# Designing a minibinder against BolA-like protein 3

Binding the edge of a β-sheet poses a chemical problem: its backbone groups can already hydrogen-bond to water, and a binder must replace those bonds while fitting its side chains against whatever lies alongside. On BolA-like protein 3 from an unclassified Panagrolaimus, the site combined such a strand with helices bearing both nonpolar and charged residues.

Target sequence: MLSLIHKSLFQIRQCSTKALSEDEKAIAKKLLEKFPNAKHINAEDISGGCGTMYRIQIETPEFSGKLKVQQHKMVTDCLQDDIKKWHGLVIETVNPKP

Starting binder sequence: MKIRIIEMRIDDDGKDYYIELEVERDGRTRTFGLYNENGLFIIYYKDEDHSPAVVYNSPDSVEEKLELFEEFVEEAFAQ

The predicted pose of the binder on its target:
């Protein structure tokens, strides 16, 4: 579990643009509601389909000028009730291009 | 392997904390952050553009937290 999660962190690969599951769509929709100006949002189940561990990638202007801890907190606050149901999540916050 | 604490902050009740560490290994130096907030334990790797973080429901034991951090550091230096 830990090794798979950590490999996912450092070998972030956009191997394909597969259709999202209903659970992945729900998570992405919640993020978009909180960050309506986001340039990119992705939610991927990385628990092998169990719905217990997700990778979140988000690029939004709201992150500009903020520390990484602040950016992470913005995401975890949005998903706090969902995280309680999961094993955990992987977050990648991306600073927007000008 | 050398570890240097860059910053450490612990709240008055000891439940929430933030630690920033510099780790030197294999001739390379990487900076990590780890913190506990609102029942979540977060470990992240500082980089300019892509700073991935892993979030867990906070473990009860310091030993488990250290184990998670060690795994994260191992993967960071494997790249």
């Amino acid at each position: 579990m830990l090794s798979l999660i950590h490999k996912s962190l450092f070998q972030i690969r956009q191997c394909s643009t597969k259709a999202l599951s209903e659970d992945e769509k729900a998570i992405a929709k919640k993020l978009l509601e909180k960050f309506p100006n986001a340039k990119h949002i992705n939610a991927e189940d990385i628990s092998g389909g169990c719905g217990t561990m997700y990778r979140i990638q988000i690029e939004t202007p709201e992150f500009s000028g903020k520390l990484k801890v602040q950016q992470h907190k913005m995401v975890t606050d949005c998903l706090q009730d969902d995280i309680k149901k999961w094993h955990g999540l992987v977050i990648e916050t991306v600073n927007p291009k000008p | 392997m050398k570890i240097r604490i860059i910053e450490m902050r612990i709240d008055d009740d000891g439940k929430d904390y933030y630690i920033e560490l510099e780790v030197e290994r294999d001739g390379r130096t990487r900076t990590f952050g780890l913190y506990n907030e609102n029942g979540l334990f977060i470990i992240y790797y500082k980089d300019e553009d892509h700073s991935p973080a892993v979030v867990y429901n906070s473990p009860d034991s310091v030993e488990e937290k250290l184990e998670l951090f060690e795994e994260f550091v191992e993967e960071a230096f494997a790249q």

In the 79-residue starting design, the fifth strand paired with the target's backbone at Leu89 and Ile91. Side chains from neighboring strands met the target helix running from Lys68 to Thr76, and the binder's helix touched the target's N-terminal helix.

All structures and effects described here were computed by structure prediction, and none was measured. Each step was compared with the working design, the best one up to that point. Residues belong to the binder unless identified as the target's.

## 1. Position 72

Histidine in place of Phe72 left predicted binding essentially unchanged. From the binder's helix, phenylalanine had rested against the target's Phe10, whereas histidine found no lasting partner. Glu71 and Glu75 also lost touch with the target's His6. Since these losses cost so little, this patch probably contributed little. The starting design remained the working design.

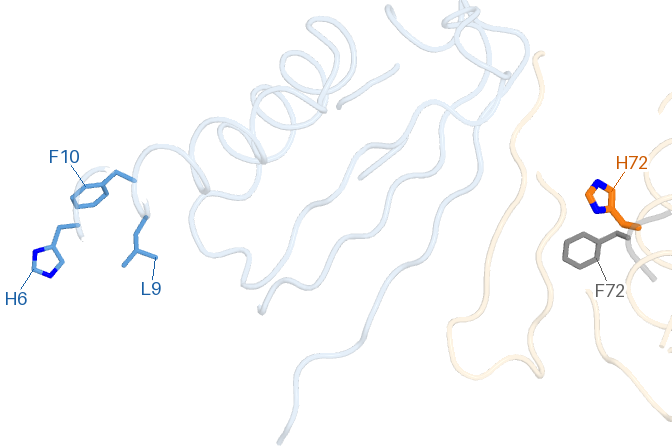
Histidine (orange, new) in place of Phe72 (gray, old), with the target's His6, Leu9 and Phe10 in blue. The close-ups each come from a single predicted structure, whose polar contacts are dashed; only those that persist from model to model count as bonds in the text.

## 2. Position 52

With tyrosine in place of Pro52, predicted affinity was higher. Proline, in the fifth strand, had touched the target's Leu9; tyrosine lay across the target strand at Val90 and Glu92. New backbone hydrogen bonds joined Ser51 to the target's Thr93 and Asp49 to its Asn95, and Ser51 also bonded to the target's His72.

Proline lacks an amide hydrogen and restricts the backbone, so removing it may have let the strands pair further, while the ring supplied a broad packing surface. The mutation was kept.

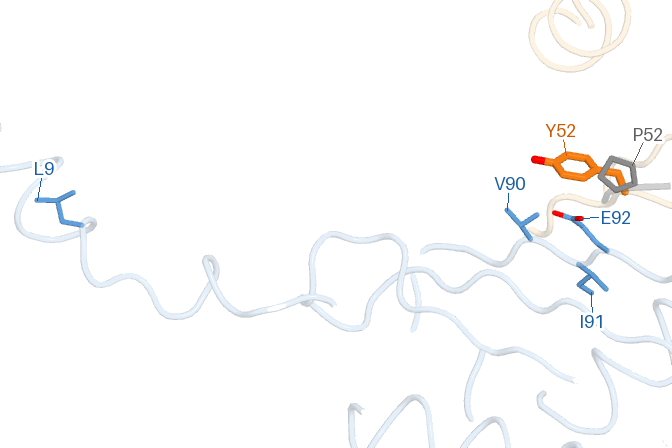
Tyrosine in place of Pro52, with the target's Leu9, Val90, Ile91 and Glu92.

## 3. Position 37

Aspartate in place of Glu37 improved predicted binding. Both acids, projecting from the third strand, formed a salt bridge with the target's Lys73, although aspartate also sat near the like charge of the target's Asp77. Elsewhere, Tyr56 and Leu68 gained contacts with the target's N-terminus, and Asn57 lost backbone partners.

Being one methylene shorter, aspartate may have held the bridge with less flexibility to give up. It joined the working design.

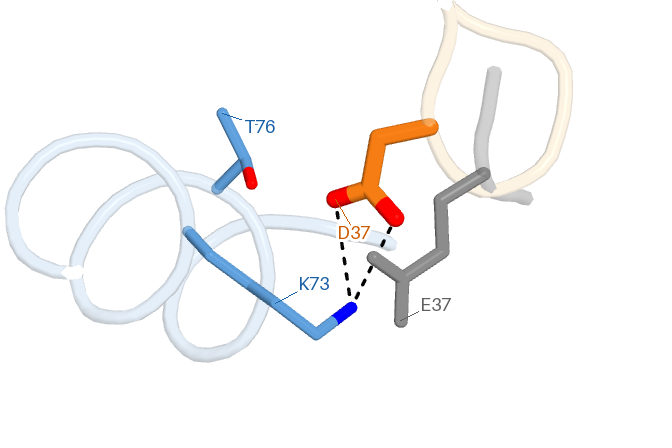
Aspartate in place of Glu37, beside the target's Lys73 and Thr76.

## 4. Positions 50 and 56

Glutamate in place of His50, together with arginine in place of Tyr56, ranked far better. Both positions lay in the fifth strand. Glutamate packed against the target's Val94, as histidine had. Tyrosine had contacted the target's Leu2, Ile5 and His6, but arginine only grazed its His87.

Along the paired strands, the Ser51 backbone gained a further hydrogen bond to the target's Thr93, and Asn57 regained a backbone bond with the target's His87. Better strand pairing may have outweighed the lost N-terminal contacts, but neither mutation could be credited separately. Both were carried forward.

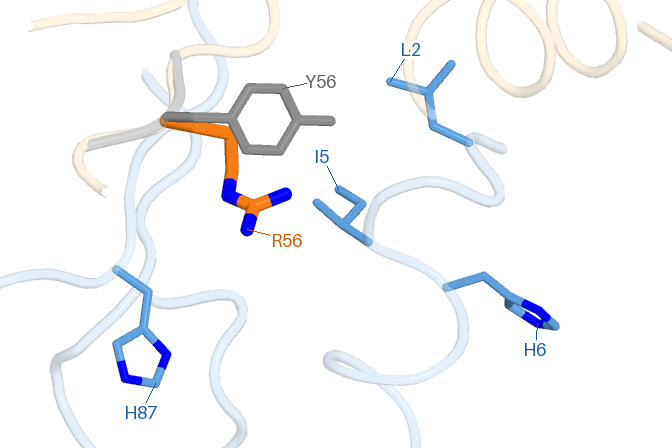
Arginine in place of Tyr56, with the target's Leu2, Ile5, His6 and His87.

## 5. Position 75

Leucine in place of Glu75 had a negative predicted effect. Glutamate, on the binder's helix, had no consistent partner at this stage, while leucine reached the target's Ile5 and Leu9. Tyr45 and Tyr52 also picked up N-terminal contacts, but the extra bond from Ser51 to the target's Thr93 disappeared. Drawing in the target's N-terminus may have disturbed the strand pairing. Glu75 stayed.

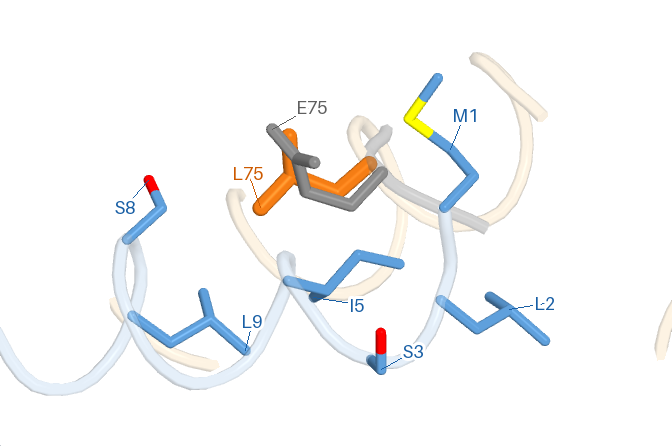
Leucine in place of Glu75, near the target's N-terminal residues, including Ile5 and Leu9.

## 6. Position 53

Serine in place of Ala53 sharply reduced predicted binding. Alanine, in the middle of the fifth strand, had pressed its methyl group against the target's His72 while its backbone paired with the target's Ile91. With serine, the complex could not be modelled reliably. A plausible reading was that this tight space had no room even for a hydroxyl, which would also be costly to strip of water. Alanine was retained.

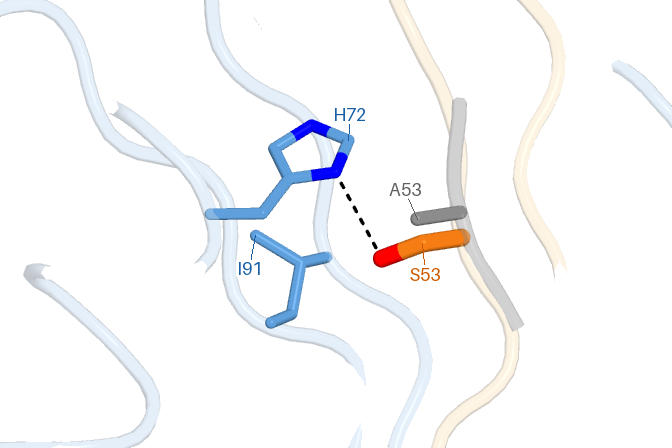
Serine in place of Ala53, with the target's His72 and Ile91.

## 7. Position 37

Glutamate in place of Asp37, a return to the original residue, gave much lower predicted affinity. The salt bridge to the target's Lys73 survived, and the close approach to its Asp77 was relieved. However, the backbones of Glu48, Asp49 and Ser51 lost hydrogen bonds to the target's Asn95, Lys68 and Thr93, respectively.

Together with step 3, this suggested that the length of the acid mattered, perhaps because the longer one shifted the binder's seating. Aspartate stayed.

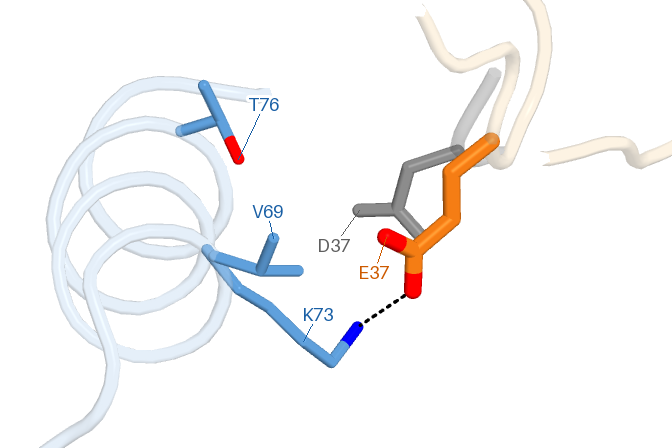
Glutamate in place of Asp37, with the target's Val69, Lys73 and Thr76.

## 8. Position 75

Asparagine in place of Glu75 made no appreciable difference to predicted binding. Neither side chain held a persistent contact with the target. Considered alongside the leucine result, this suggested that the position tolerated a polar residue with or without charge. The working design did not change.

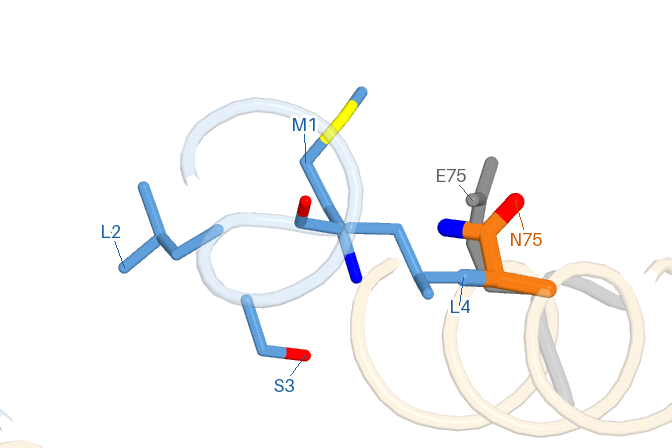
Asparagine in place of Glu75, near the target's Met1, Leu2, Ser3 and Leu4.

## 9. Position 55

Isoleucine in place of Val55 was expected to hurt binding badly. Like valine, it packed against the target's Leu89 and Ile91 and paired with the Leu89 backbone. The losses came at the other end of the fifth strand, where Glu48, Glu50 and Ser51 gave up contacts with the target's Asn95, Val94 and Thr93. An additional carbon in an already filled space may have levered the strands apart. The mutation was discarded.

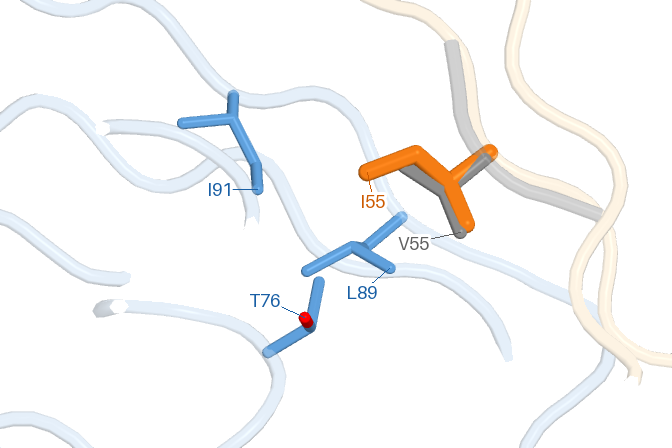
Isoleucine in place of Val55, with the target's Thr76, Leu89 and Ile91.

## 10. Position 53

Tyrosine in place of Ala53 ranked far worse. No dependable binding arrangement emerged, so there were no new contacts to interpret. A phenol ring presumably could not fit where alanine's methyl had met the target's His72, beside the backbone bond to its Ile91. Alanine remained.

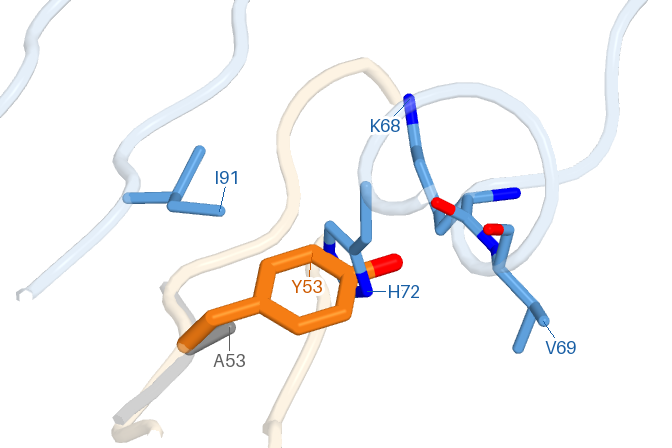
Tyrosine in place of Ala53, laid onto the earlier design's pose, with the target's Lys68, Val69, His72 and Ile91.

## 11. Position 40

Predicted affinity was much lower with histidine in place of Leu40. From the fourth strand, leucine had touched the target's Thr76 and Ile83; histidine kept only the latter. The hydrogen bond from Tyr35 to the target's His72 was lost, as was the extra Ser51 bond. A flat, polar imidazole probably matched this largely nonpolar patch less well than a branched hydrocarbon. Leucine was kept.

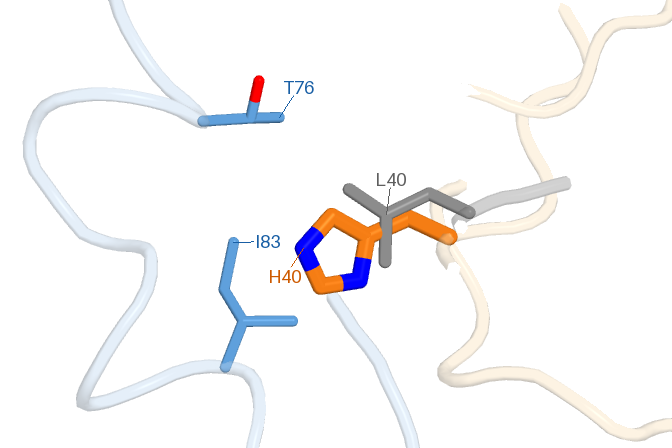
Histidine in place of Leu40, with the target's Thr76 and Ile83.

## 12. Position 44

Glutamine in place of Tyr44 had a strongly negative predicted effect. The tyrosine, also on the fourth strand, had covered the target's Val69 and His72, and without it the binder's placement became uncertain. A flexible amide likely could not replace the rigid aromatic surface against this helix. The working design kept its tyrosine.

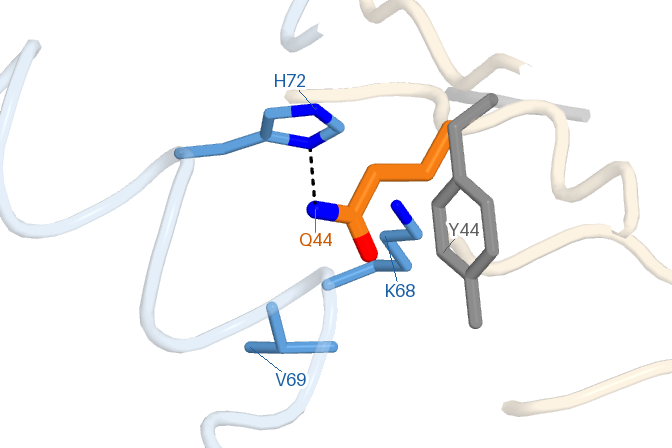
Glutamine in place of Tyr44, with the target's Lys68, Val69 and His72.

## 13. Position 53

Valine in place of Ala53 greatly reduced predicted binding, and no trustworthy model of the complex resulted. Valine is nonpolar and usually suits strands, so polarity alone could not account for the results here. Serine, tyrosine and valine are all larger than alanine, which pointed to a size limit against the target's His72. Ala53 again stayed.

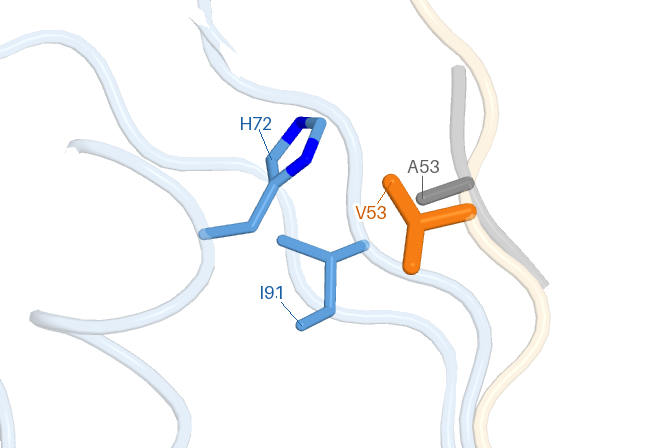
Valine in place of Ala53, with the target's His72 and Ile91.

## 14. Position 46

With arginine in place of Lys46, the design ranked better. Both side chains, on the fourth strand, packed against the target's Lys68. Two backbone hydrogen bonds were lost, from Asp49 to the target's Lys68 and from Asn57 to its His87. The flat guanidinium group may have offered a better packing surface, but the contacts did not explain the gain. Arginine entered the working design.

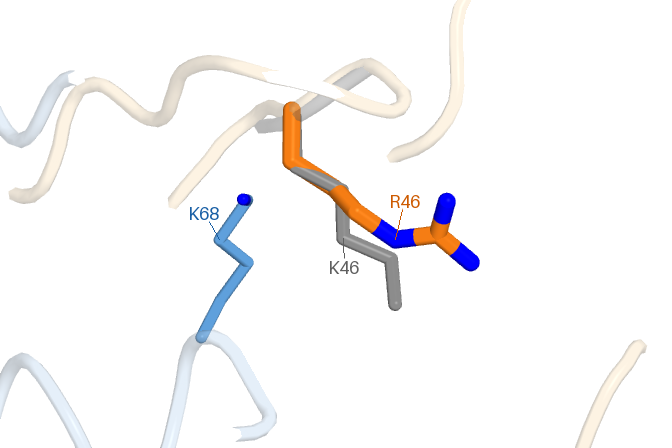
Arginine in place of Lys46, beside the target's Lys68.

## 15. Position 76

Valine in place of Ala76 made predicted affinity much lower. Neither residue, on the binder's helix, touched the target consistently. Yet Val55 lost contact with the target's Thr76, the extra Ser51 bond vanished, and Tyr52 picked up contacts with the target's N-terminus. The effect was probably indirect: β-branched valine suits helices less well than alanine and may have disturbed the binder's own packing. It was not adopted.

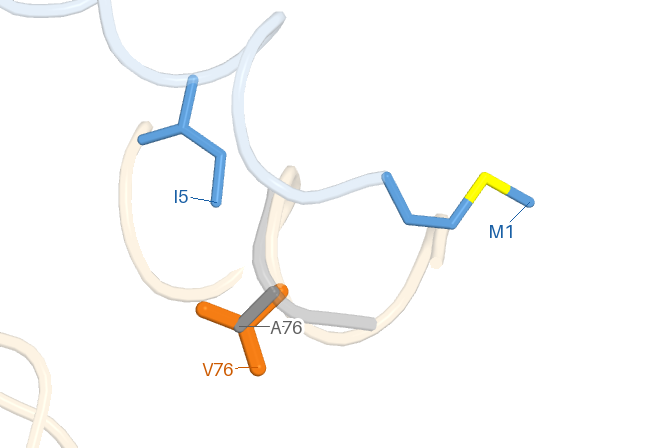
Valine in place of Ala76, near the target's Met1 and Ile5.

## 16. Positions 55 and 76

Alanine in place of Val55, combined with valine in place of Ala76, ranked far worse. Ala55 kept its backbone bond and packing with the target's Leu89 but no longer reached the target's Thr76 or Ile91. Val76 merely brushed the target's Leu2 and Ile5.

The smaller residue at 55 may have left a gap, but Val76 alone had already carried a large predicted penalty, so alanine's share was unknown. Neither mutation was kept.

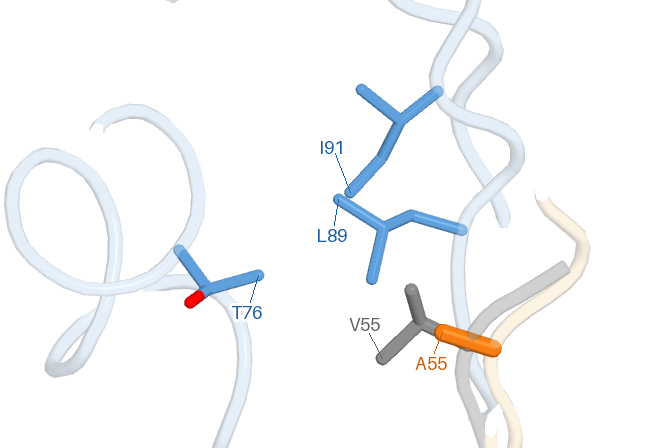
Alanine in place of Val55, with the target's Thr76, Leu89 and Ile91.

## 17. Position 47

Alanine in place of Asp47 was expected to hurt binding severely. Both residues made only glancing contact with the target's Lys68, from the loop leading into the fifth strand. Nevertheless, Tyr35, Glu48 and Ser51 lost hydrogen bonds to the target's His72, Lys68 and Thr93, while Asn57 gained some at the strand's far end. Aspartate often stabilizes turns, and it may have shaped this loop or complemented the lysine's charge. It was retained.

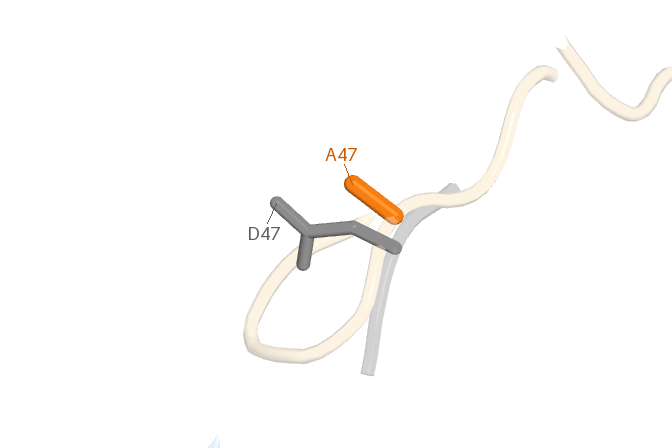
Alanine in place of Asp47, with no target residue close enough to be drawn.

## 18. Positions 35 and 71

Predicted binding was greatly reduced by glutamate in place of Tyr35 together with alanine in place of Glu71. Tyr35, on the third strand, had packed against the target's Val69 and hydrogen-bonded to its His72. Glu71, on the helix, had scarcely reached the target's Leu4. The double mutant could not be placed with confidence. Losing the tyrosine seemed the likelier cause, though the two effects were not separated. Both mutations were dropped.

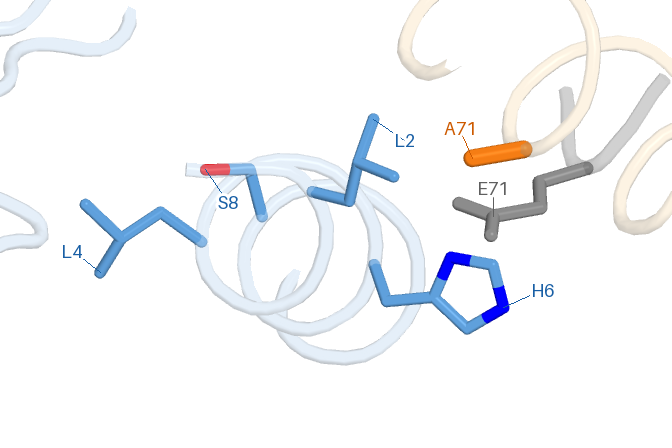
Alanine in place of Glu71, near the target's Leu2, Leu4, His6 and Ser8.

## 19. Position 52

Glutamine in place of Tyr52 gave far lower predicted affinity. It still touched the target's Val90 and Glu92, and even added a hydrogen bond to the latter. However, Tyr35, Glu48 and Ser51 lost the same bonds as in step 17. Since glutamine has a normal backbone amide, tyrosine's advantage probably went beyond removing proline, and its ring may have steadied the paired strands. Tyrosine stayed.

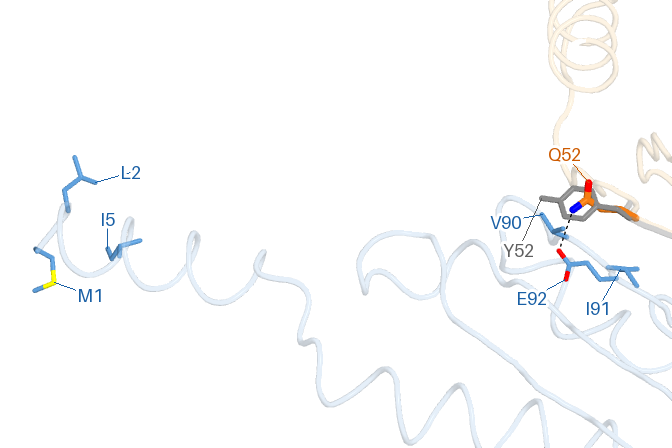
Glutamine in place of Tyr52, with target residues including Val90, Ile91 and Glu92.

## The resulting design

The best design came from step 14 and carried Asp37, Arg46, Glu50, Tyr52 and Arg56 as its mutations. It ranked far better than the start, and its interface was predicted with confidence.

Final binder sequence: MKIRIIEMRIDDDGKDYYIELEVERDGRTRTFGLYNDNGLFIIYYRDEDESYAVVRNSPDSVEEKLELFEEFVEEAFAQ

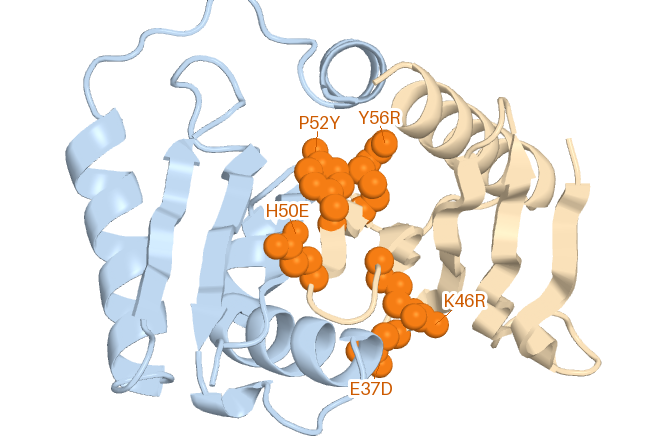
The whole final complex, with the target pale blue, the binder pale orange and the side chains that differ from the start as orange spheres.

## What this target wanted from a binder

The predictions favored extended backbone pairing between binder residues 49 to 55 and the target from Leu89 to Asn95. Along that stretch, they preferred an aromatic ring at 52 over the target's Val90 and Glu92, alanine at 53 against its His72, and valine at 55 against its Leu89 and Ile91. Glu50 and Arg56 were supported only as a pair.

Facing the target helix, they favored tyrosine at 44, leucine at 40 against the target's Thr76, the shorter acid at 37 for its Lys73, and arginine at 46 beside its Lys68. Tyr35 probably mattered too. Asp47 and Ala76 were worth preserving despite little direct contact.

The changes to avoid, on these predictions, were extra bulk at 53 or 55, proline at 52, and polar replacements for the packing residues at 40, 44 and 52. Added contact with the target's N-terminus was no reliable route to higher predicted affinity, and neither was a new hydrogen bond gained at the expense of the strand pairing.